Biochemist: How does the starting antibody Fv sit on its target, the bacterial biotin carboxyl carrier protein of acetyl-CoA carboxylase?

Target: MADLDRIRELLKSLENSSVEEMELEAEGLKLKVKFRRGSSPSLQVSQPQEVKEEKTEEGEEKNYYVVESPMVGTFYRAPSPGAEPFVKEGDFVEKGQVLCIIEALKVMNEIESEVSGIVRKILVENGQPVEYGQPLFYIEPK

Starting design: VH: QVQLVQSGAEVKKPGASVKVSCKAFGYTFTDYLMHWVRQAPGQGLEWVGWINPFSGRTNYAQKFQGRVTMTRDTSISTAYMELSRLRSDDTAVYYCARLGSGTGGFGIWGQGTMVTVSS VL: DIQMTQSPSSVSASVGDRVTIACRASESIDDYLNWYQQRPGKAPQLLIYAASTLQSGVPSRFSGSGSGTDFTLTINSLQPEDFATYYCQQFKGPTRTFGGGTKLEIK

Folding the sequences together gives this model.
């Protein structure tokens, strides 16, 4: 059985690397993690982004981190029916904080934030199916 | 009023490229993957791939790797699919499609663009 | 890629009939299967998603069942507007694949 703590430690170890994408596959869990151009270093966000080049109107000058689904499954905002959601729009989240569950292969797969920041948008409703690569959250790194 | 409107029919010779556009209306373009599906005359549906309009990331069916390029212009809410080195069996109607909200299936489709490849 | 096999490739039926269309996946796709209806000259329309859930606005005479590798679309009491081609589609993997289609014709 996959150990999410070990997966968290692996992702943490990649924080200062130049890895842009990785895919983890373990018993009952398959994760695809996408790092936005040094997102692990950008979690330090010490750097005001060397590549903020998308010309935008307003609000678009922010470079949101996109949390994408690593698998097909069912999206849940809470650990159980009736419980409070893990996060809401406007919440500050820390790196490693659980954002949602994707239920797949009869297991609950917790999806953690790869960055610290503010949840700007939650793109999927509770109980809805999601596909591989589907955007789930926009997070503004802080 | 969610709607996808595609560019008009194209006639191309073998070896050329074609670029089909798909303009999104009535929703936030960057919130959903844009899928492309094609259908040769009298034949079934074939998934080509998707683009994430926010990030520009793509995922292509193996059959089209190396020949298809998907792009987008977020300032005009438009996705593009370019297919190169065309051959006669690329003759098809090309559709863009988006998930229906909360469904996992393509609930929103463009009207289709006929691409004809003939010598 | 996960292969999807539909059968039959065509079926002739009369208004009022019960029609069953099968779809088989080359490996388990759990319930990550969609059904589409396509009328001639039109874009496909989503009919059923997640194997058995009817899309909004779809008449209750349509139903989907199955899980794993074997799936069935059933149309109870066929209506004139149901004469179309039907496609299944898996969405379990990183790619999507469609079945070859089943053309439903008036007898």
């Amino acid at each position: 059985m996959a150990d999410l703590d070990r997966i968290r430690e692996l992702l943490k170890s990649l924080e200062n690397s130049s890895v842009e994408e990785m895919e983890l596959e373990a018993e009952g869990l398959k994760l695809k993690v996408k790092f936005r151009r040094g997102s692990s270093p950008s979690l330090q966000v010490s750097q005001p982004q060397e590549v903020k080049e998308e010309k935008t109107e307003e609000g678009e000058e922010k470079n949101y981190y996109v949390v994408e689904s690593p698998m097909v499954g069912t999206f849940y905002r809470a650990p159980s029916p009736g419980a409070e959601p893990f996060v809401k729009e406007g919440d500050f989240v820390e790196k490693g904080q659980v954002l949602c569950i994707i239920e797949a292969l009869k297991v609950m797969n917790e999806i953690e934030s790869e960055v610290s920041g503010i949840v700007r948008k939650i793109l999927v409703e509770n109980g809805q199916p999601v596909e591989y690569g589907q955007p789930l959250f926009y997070i503004e790194p802080k | 009023q969610v709607q996808l409107v595609q560019s008009g029919a194209e006639v191309k010779k073998p070896g050329a490229s074609v670029k089909v556009s798909c303009k999104a209306f009535g929703y936030t373009f960057t919130d959903y993957l844009m899928h492309w599906v094609r259908q040769a005359p009298g034949q079934g549906l074939e998934w080509v791939g998707w683009i994430n309009p926010f990030s520009g990331r793509t995922n292509y069916a193996q059959k089209f790797q190396g020949r298809v390029t998907m792009t987008r212009d977020t300032s005009i809410s438009t996705a593009y699919m370019e297919l190169s080195r065309l051959r006669s069996d690329d003759t098809a109607v090309y559709y863009c499609a988006r998930l229906g909200s909360g469904t996992g299936g393509f609930g929103i489709w463009g009207q289709g663009t006929m691409v004809t490849v003939s010598s | 890629d996960i292969q999807m096999t539909q059968s039959p490739s065509s079926v002739s039926a009369s208004v009022g009939d019960r029609v069953t269309i099968a779809c088989r996946a080359s490996e388990s796709i759990d319930d990550y299967l969609n059904w589409y209806q396509q009328r001639p000259g039109k874009a496909p329309q989503l009919l059923i998603y997640a194997a058995s859930t009817l899309q909004s606005g779809v008449p209750s005479r349509f139903s989907g069942s199955g899980s794993g590798t074997d799936f069935t679309l059933t149309i109870n009491s066929l209506q004139p507007e149901d004469f179309a081609t039907y496609y299944c589609q898996q969405f379990k993997g990183p790619t999507r694949t469609f079945g070859g289609g089943t053309k439903l014709e008036i007898k």

Structural biologist: All structures and binding effects here are computed, and would need experiments to confirm them. Numbering is sequential along each chain.

Target E131 takes a hydrogen bond from VH H35 and a salt bridge from VL R96, with VH L33 and L99 packed against it. VH D31 pairs with target K121, while VH F54 lies against target Y64, V66 and Y138. VL Y32, F91 and K92 gather around target V72.

Biochemist: What happens with Y to F at VL framework position 49 and K to P at VL 92, in CDR-L3?

Structural biologist: Predicted affinity is far lower, so the start remains the running best. Originally VL Y49 touches target P129 and VL K92 touches target V72. The mutant cannot be placed reliably, so contacts offer no explanation, though proline might distort the loop.

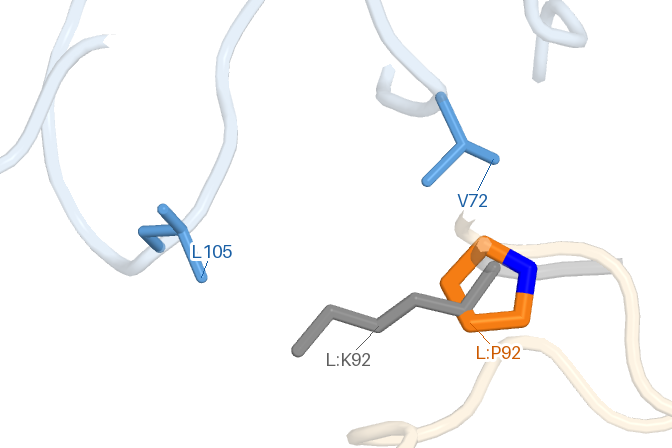
K to P at VL 92, overlaid on the earlier pose near target V72 and L105, with the old side chain gray, the new orange and target residues blue. Each close-up shows one of several predicted models, with close polar atoms joined by dashes; a bond that most other predictions lack is treated as absent in the text.

Biochemist: And G to E at VH 102, in CDR-H3, with D to S at VL 30, in CDR-L1?

Structural biologist: The score is essentially unchanged, and neither is kept. The glycine's backbone hydrogen bond to target Q128 gives way to a glutamate near the like-charged target E125. The serine rests more fully against target L105, so gains and losses may cancel.

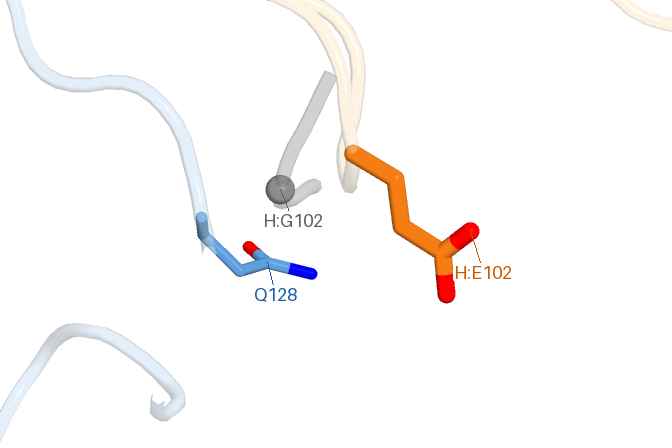
G to E at VH 102, with target Q128.

Biochemist: What about G to L at VH 104, in CDR-H3, and F to Y at VL 91, in CDR-L3?

Structural biologist: This mutant is far superior by the score and becomes the running best. Where glycine only grazes target P129, leucine covers P129, V130 and E131. Either ring at VL 91 meets target V72, and the shifted pose brings VH R57 against target E68. Leucine plausibly fills empty space, but neither replacement is tested alone.

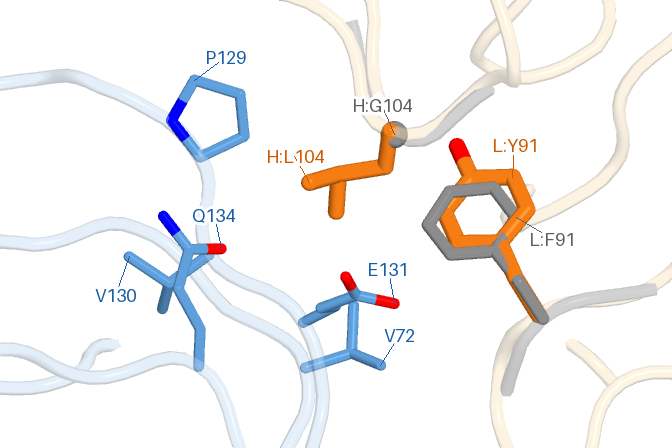
G to L at VH 104 and F to Y at VL 91, with target V72, P129, V130 and E131.

Biochemist: Suppose H goes to A at VH 35, in CDR-H1, and R to K at VH 57, in CDR-H2?

Structural biologist: Predicted affinity falls far below the running best, and no dependable pose emerges. Alanine cannot supply histidine's hydrogen bond to target E131, whereas lysine could still pair with target E68 as arginine does. That makes alanine the likelier cause, by inference only.

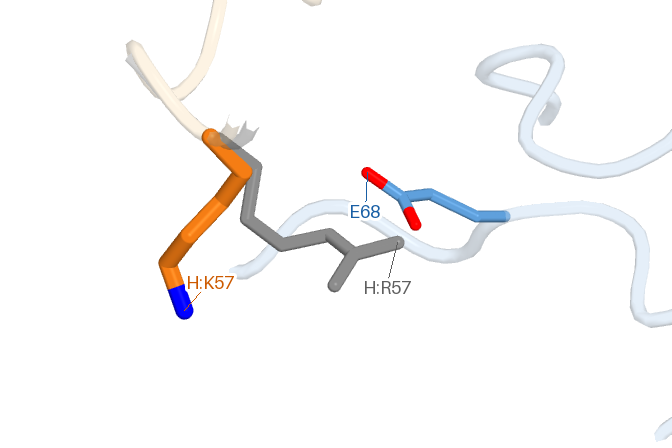
R to K at VH 57, overlaid on the earlier pose beside target E68.

Biochemist: How about L to Y at VH 33, in CDR-H1, with S to D at VL 56, in CDR-L2?

Structural biologist: It is far inferior by the score. The leucine nestles against target E131, Q134 and P135, while the serine has no lasting contact. Tyrosine may be too bulky there, although the mutant's placement is too uncertain to tell.

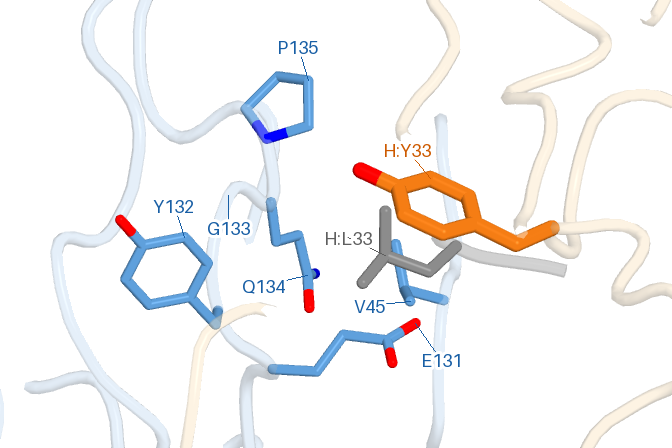
L to Y at VH 33, with target V45 and E131 through P135.

Biochemist: What do R to Y at VH 57 and S to D at VH 101, in CDR-H3, give?

Structural biologist: Much lower predicted affinity. Arginine packs against target E68 and forms a salt bridge with it; neutral tyrosine hardly reaches it. Neither residue at VH 101 makes steady contact, which suggests that the lost charge pair matters.

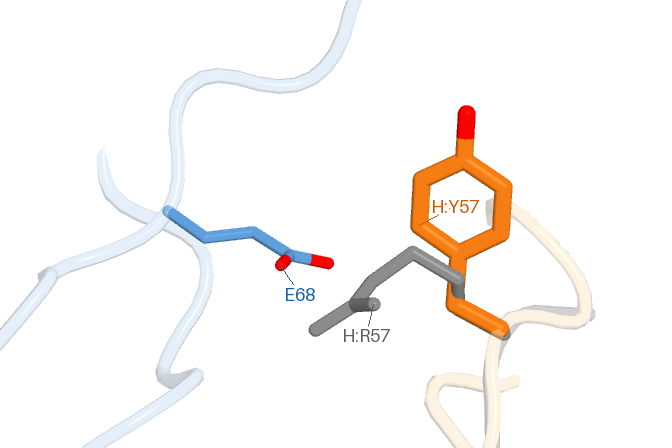
R to Y at VH 57, with target E68.

Biochemist: And within CDR-H1, G to M at VH 26 plus L to H at VH 33?

Structural biologist: That mutant is inferior by the score. VH 26 has no stable contact either way. Histidine hydrogen-bonds to target E131 and the G133 backbone, but gives up leucine's packing against E131, Q134 and P135. The polar bonds may not repay the lost nonpolar fit.

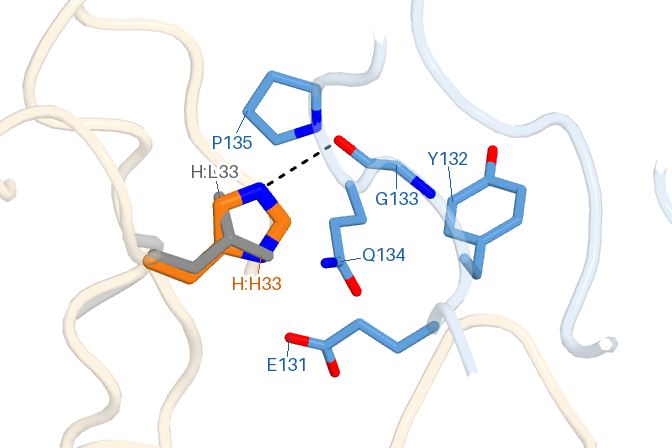
L to H at VH 33, with target E131 through P135.

Biochemist: What follows from Y to V at VH 32, in CDR-H1, and F to S at VH 54, in CDR-H2?

Structural biologist: Predicted affinity is higher, and both replacements join the running best. Valine brushes target P135, where tyrosine has no steady contact. Serine keeps only target Y138 of phenylalanine's three partners. However, the pose shifts, adding packing of VH L33, N52 and S55 against target G133, P135 and V66, respectively. Smaller side chains may let their neighbours settle closer, though the credit cannot be divided.

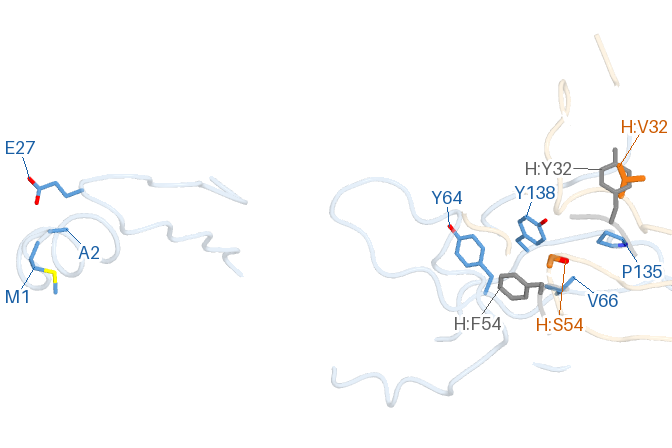
F to S at VH 54 and Y to V at VH 32, with target residues including Y64, V66, P135 and Y138.

Biochemist: How does D to N at VH 31, in CDR-H1, fare with R to S at VL 96, in CDR-L3?

Structural biologist: By the score, it is inferior to the new running best. Both salt bridges disappear, from VH 31 to target K121 and from VL 96 to target E131. Target Y138 also loses hydrogen bonds from the aspartate and the VH T30 backbone. Either neutralization could be responsible.

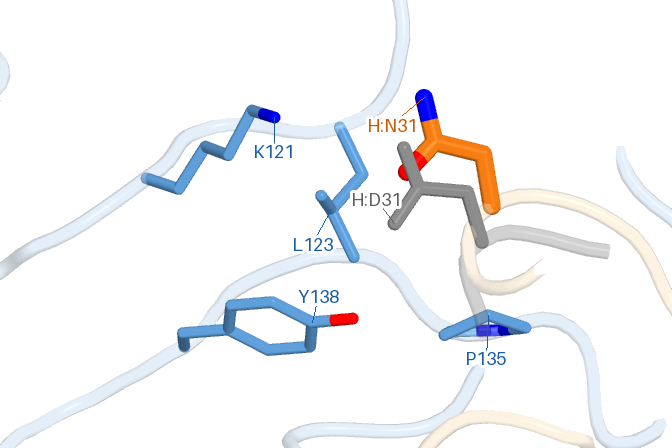
D to N at VH 31, with target K121, L123, P135 and Y138.

Biochemist: And D to L at VH 31, with Y back to F at VL 91?

Structural biologist: Here predicted affinity is far lower. Leucine retains contact with target L123 but cannot reproduce aspartate's bonds to K121 and Y138. VL 91 still meets target V72, so the lost polar contacts seem the likelier explanation.

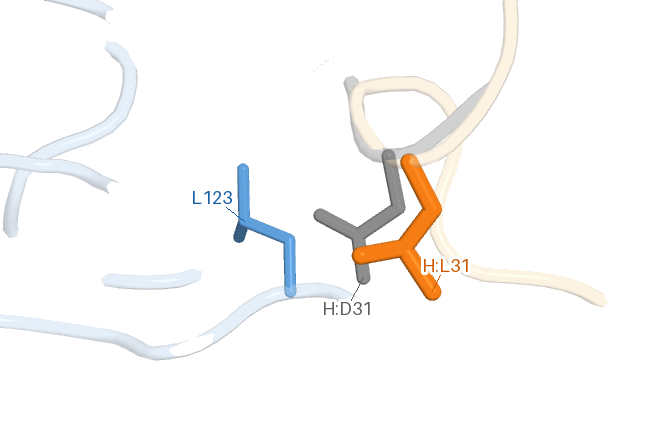
D to L at VH 31, with target L123.

Biochemist: What of L to F at VH 33 alongside R to K at VH 57?

Structural biologist: The pair is far inferior by the score. Phenylalanine keeps leucine's partners, and lysine preserves the salt bridge to target E68. Yet the pose moves, parting VH D31 from target K121 and L123 and breaking the VH T30 backbone bond to target Y138. The larger ring may displace its own loop.

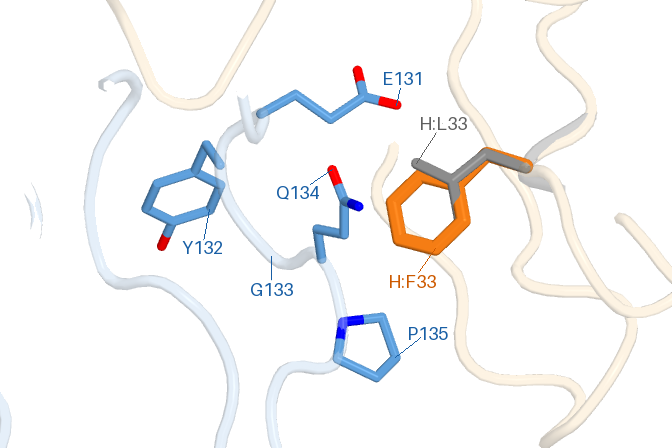
L to F at VH 33, with target E131 through P135.

Biochemist: Suppose S goes to T at VH 54 and R to Y at VL 96?

Structural biologist: Predicted affinity is lower. Threonine adds contact with target E61 and V66, plus a hydrogen bond to Y138. Tyrosine offers target E131 a hydrogen bond instead of a salt bridge, a trade that may outweigh those gains.

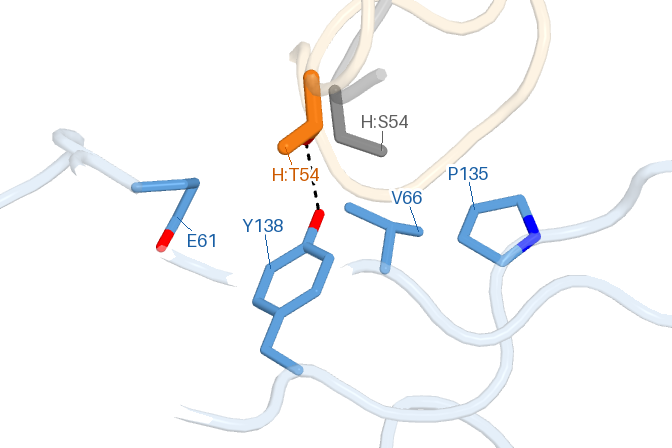
S to T at VH 54, with target E61, V66, P135 and Y138.

Biochemist: What if L to F at VH 33 comes with S to N at VH 55, in CDR-H2?

Structural biologist: It is far inferior by the score. Asparagine loses serine's contact with target V66 and its hydrogen bond to E68. Phenylalanine again keeps its local partners while VH T30 and D31 lose the same contacts as before. The repetition strengthens the case against the ring without isolating it.

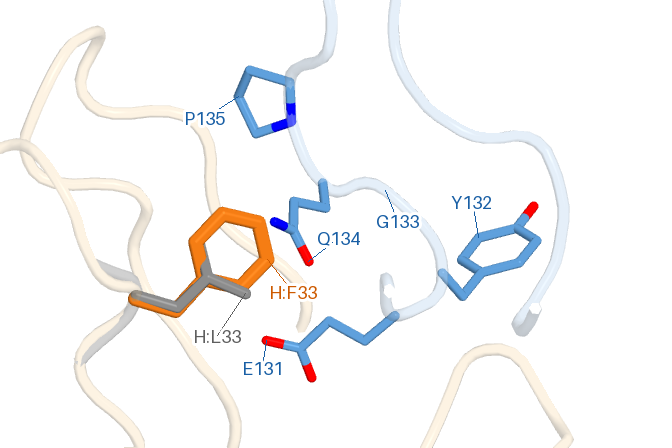
L to F at VH 33, beside target E131, Y132, G133, Q134 and P135.

Biochemist: And D to I at VH 31, with G to E at VL 93, in CDR-L3?

Structural biologist: Predicted affinity drops a long way. Isoleucine merely skims target L123 and P135, without aspartate's bonds to K121 and Y138. Glutamate loses glycine's faint touch on target Y132. Again, a nonpolar residue seems a poor substitute at VH 31.

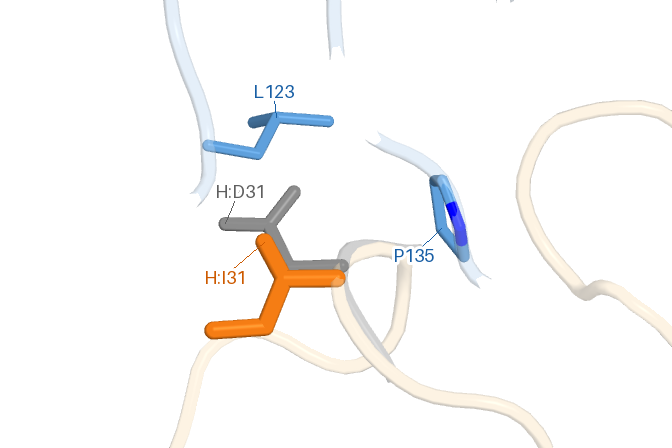
D to I at VH 31, with target L123 and P135.

Biochemist: How about S to R at VH 54 and L to N at VH 104?

Structural biologist: This mutant is inferior by the score. Arginine reaches target E61 and V66 as well as Y138, but VH N52 loses target P135, and VH S55 loses target V66 and E68. Asparagine keeps target P129 and hydrogen-bonds to the V130 backbone, yet lacks leucine's broader packing. Crowding in CDR-H2 or reduced nonpolar contact could explain it.

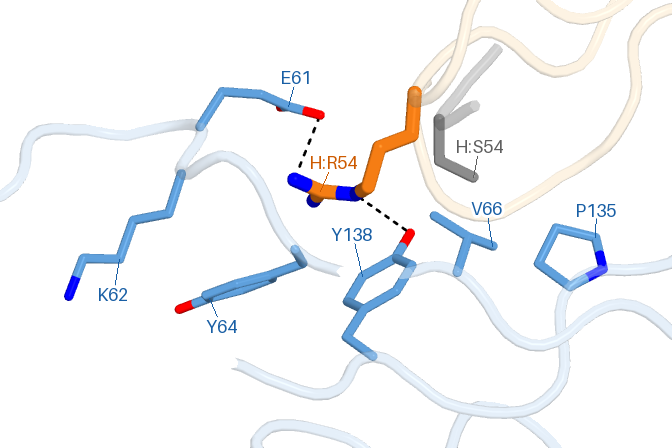
S to R at VH 54, with target residues including E61, V66 and Y138.

Biochemist: Which design ranks highest overall?

Structural biologist: The one carrying Y to V at VH 32, F to S at VH 54, G to L at VH 104 and F to Y at VL 91. Its predicted affinity is far higher than the start's, and its interface is modelled with confidence.

Its sequence is: VH: QVQLVQSGAEVKKPGASVKVSCKAFGYTFTDVLMHWVRQAPGQGLEWVGWINPSSGRTNYAQKFQGRVTMTRDTSISTAYMELSRLRSDDTAVYYCARLGSGTLGFGIWGQGTMVTVSS VL: DIQMTQSPSSVSASVGDRVTIACRASESIDDYLNWYQQRPGKAPQLLIYAASTLQSGVPSRFSGSGSGTDFTLTINSLQPEDFATYYCQQYKGPTRTFGGGTKLEIK

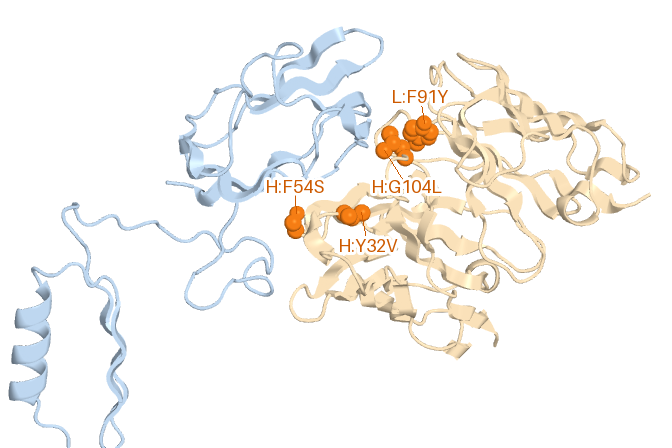
The whole final complex, with the target pale blue, the binder pale orange and side chains that differ from the start as orange spheres.

Biochemist: So what does this target want from a binder?

Structural biologist: The predictions favor matched charges and hydrogen bonds: VH D31 for target K121 and Y138, VL R96 and VH H35 for target E131, and VH R57 and S55 for target E68. Around target E131 they favor leucines at VH 33 and 104, with VH W50 against target Y132 and VL Y32 and Y91 against target V72. Small residues at VH 32 and 54 appear to suit the fit.

They disfavor rings at VH 33, neutral residues in place of the salt bridges, and contacts gained at the expense of neighbouring ones. Because the replacements come in pairs, each preference at a single position remains an inference.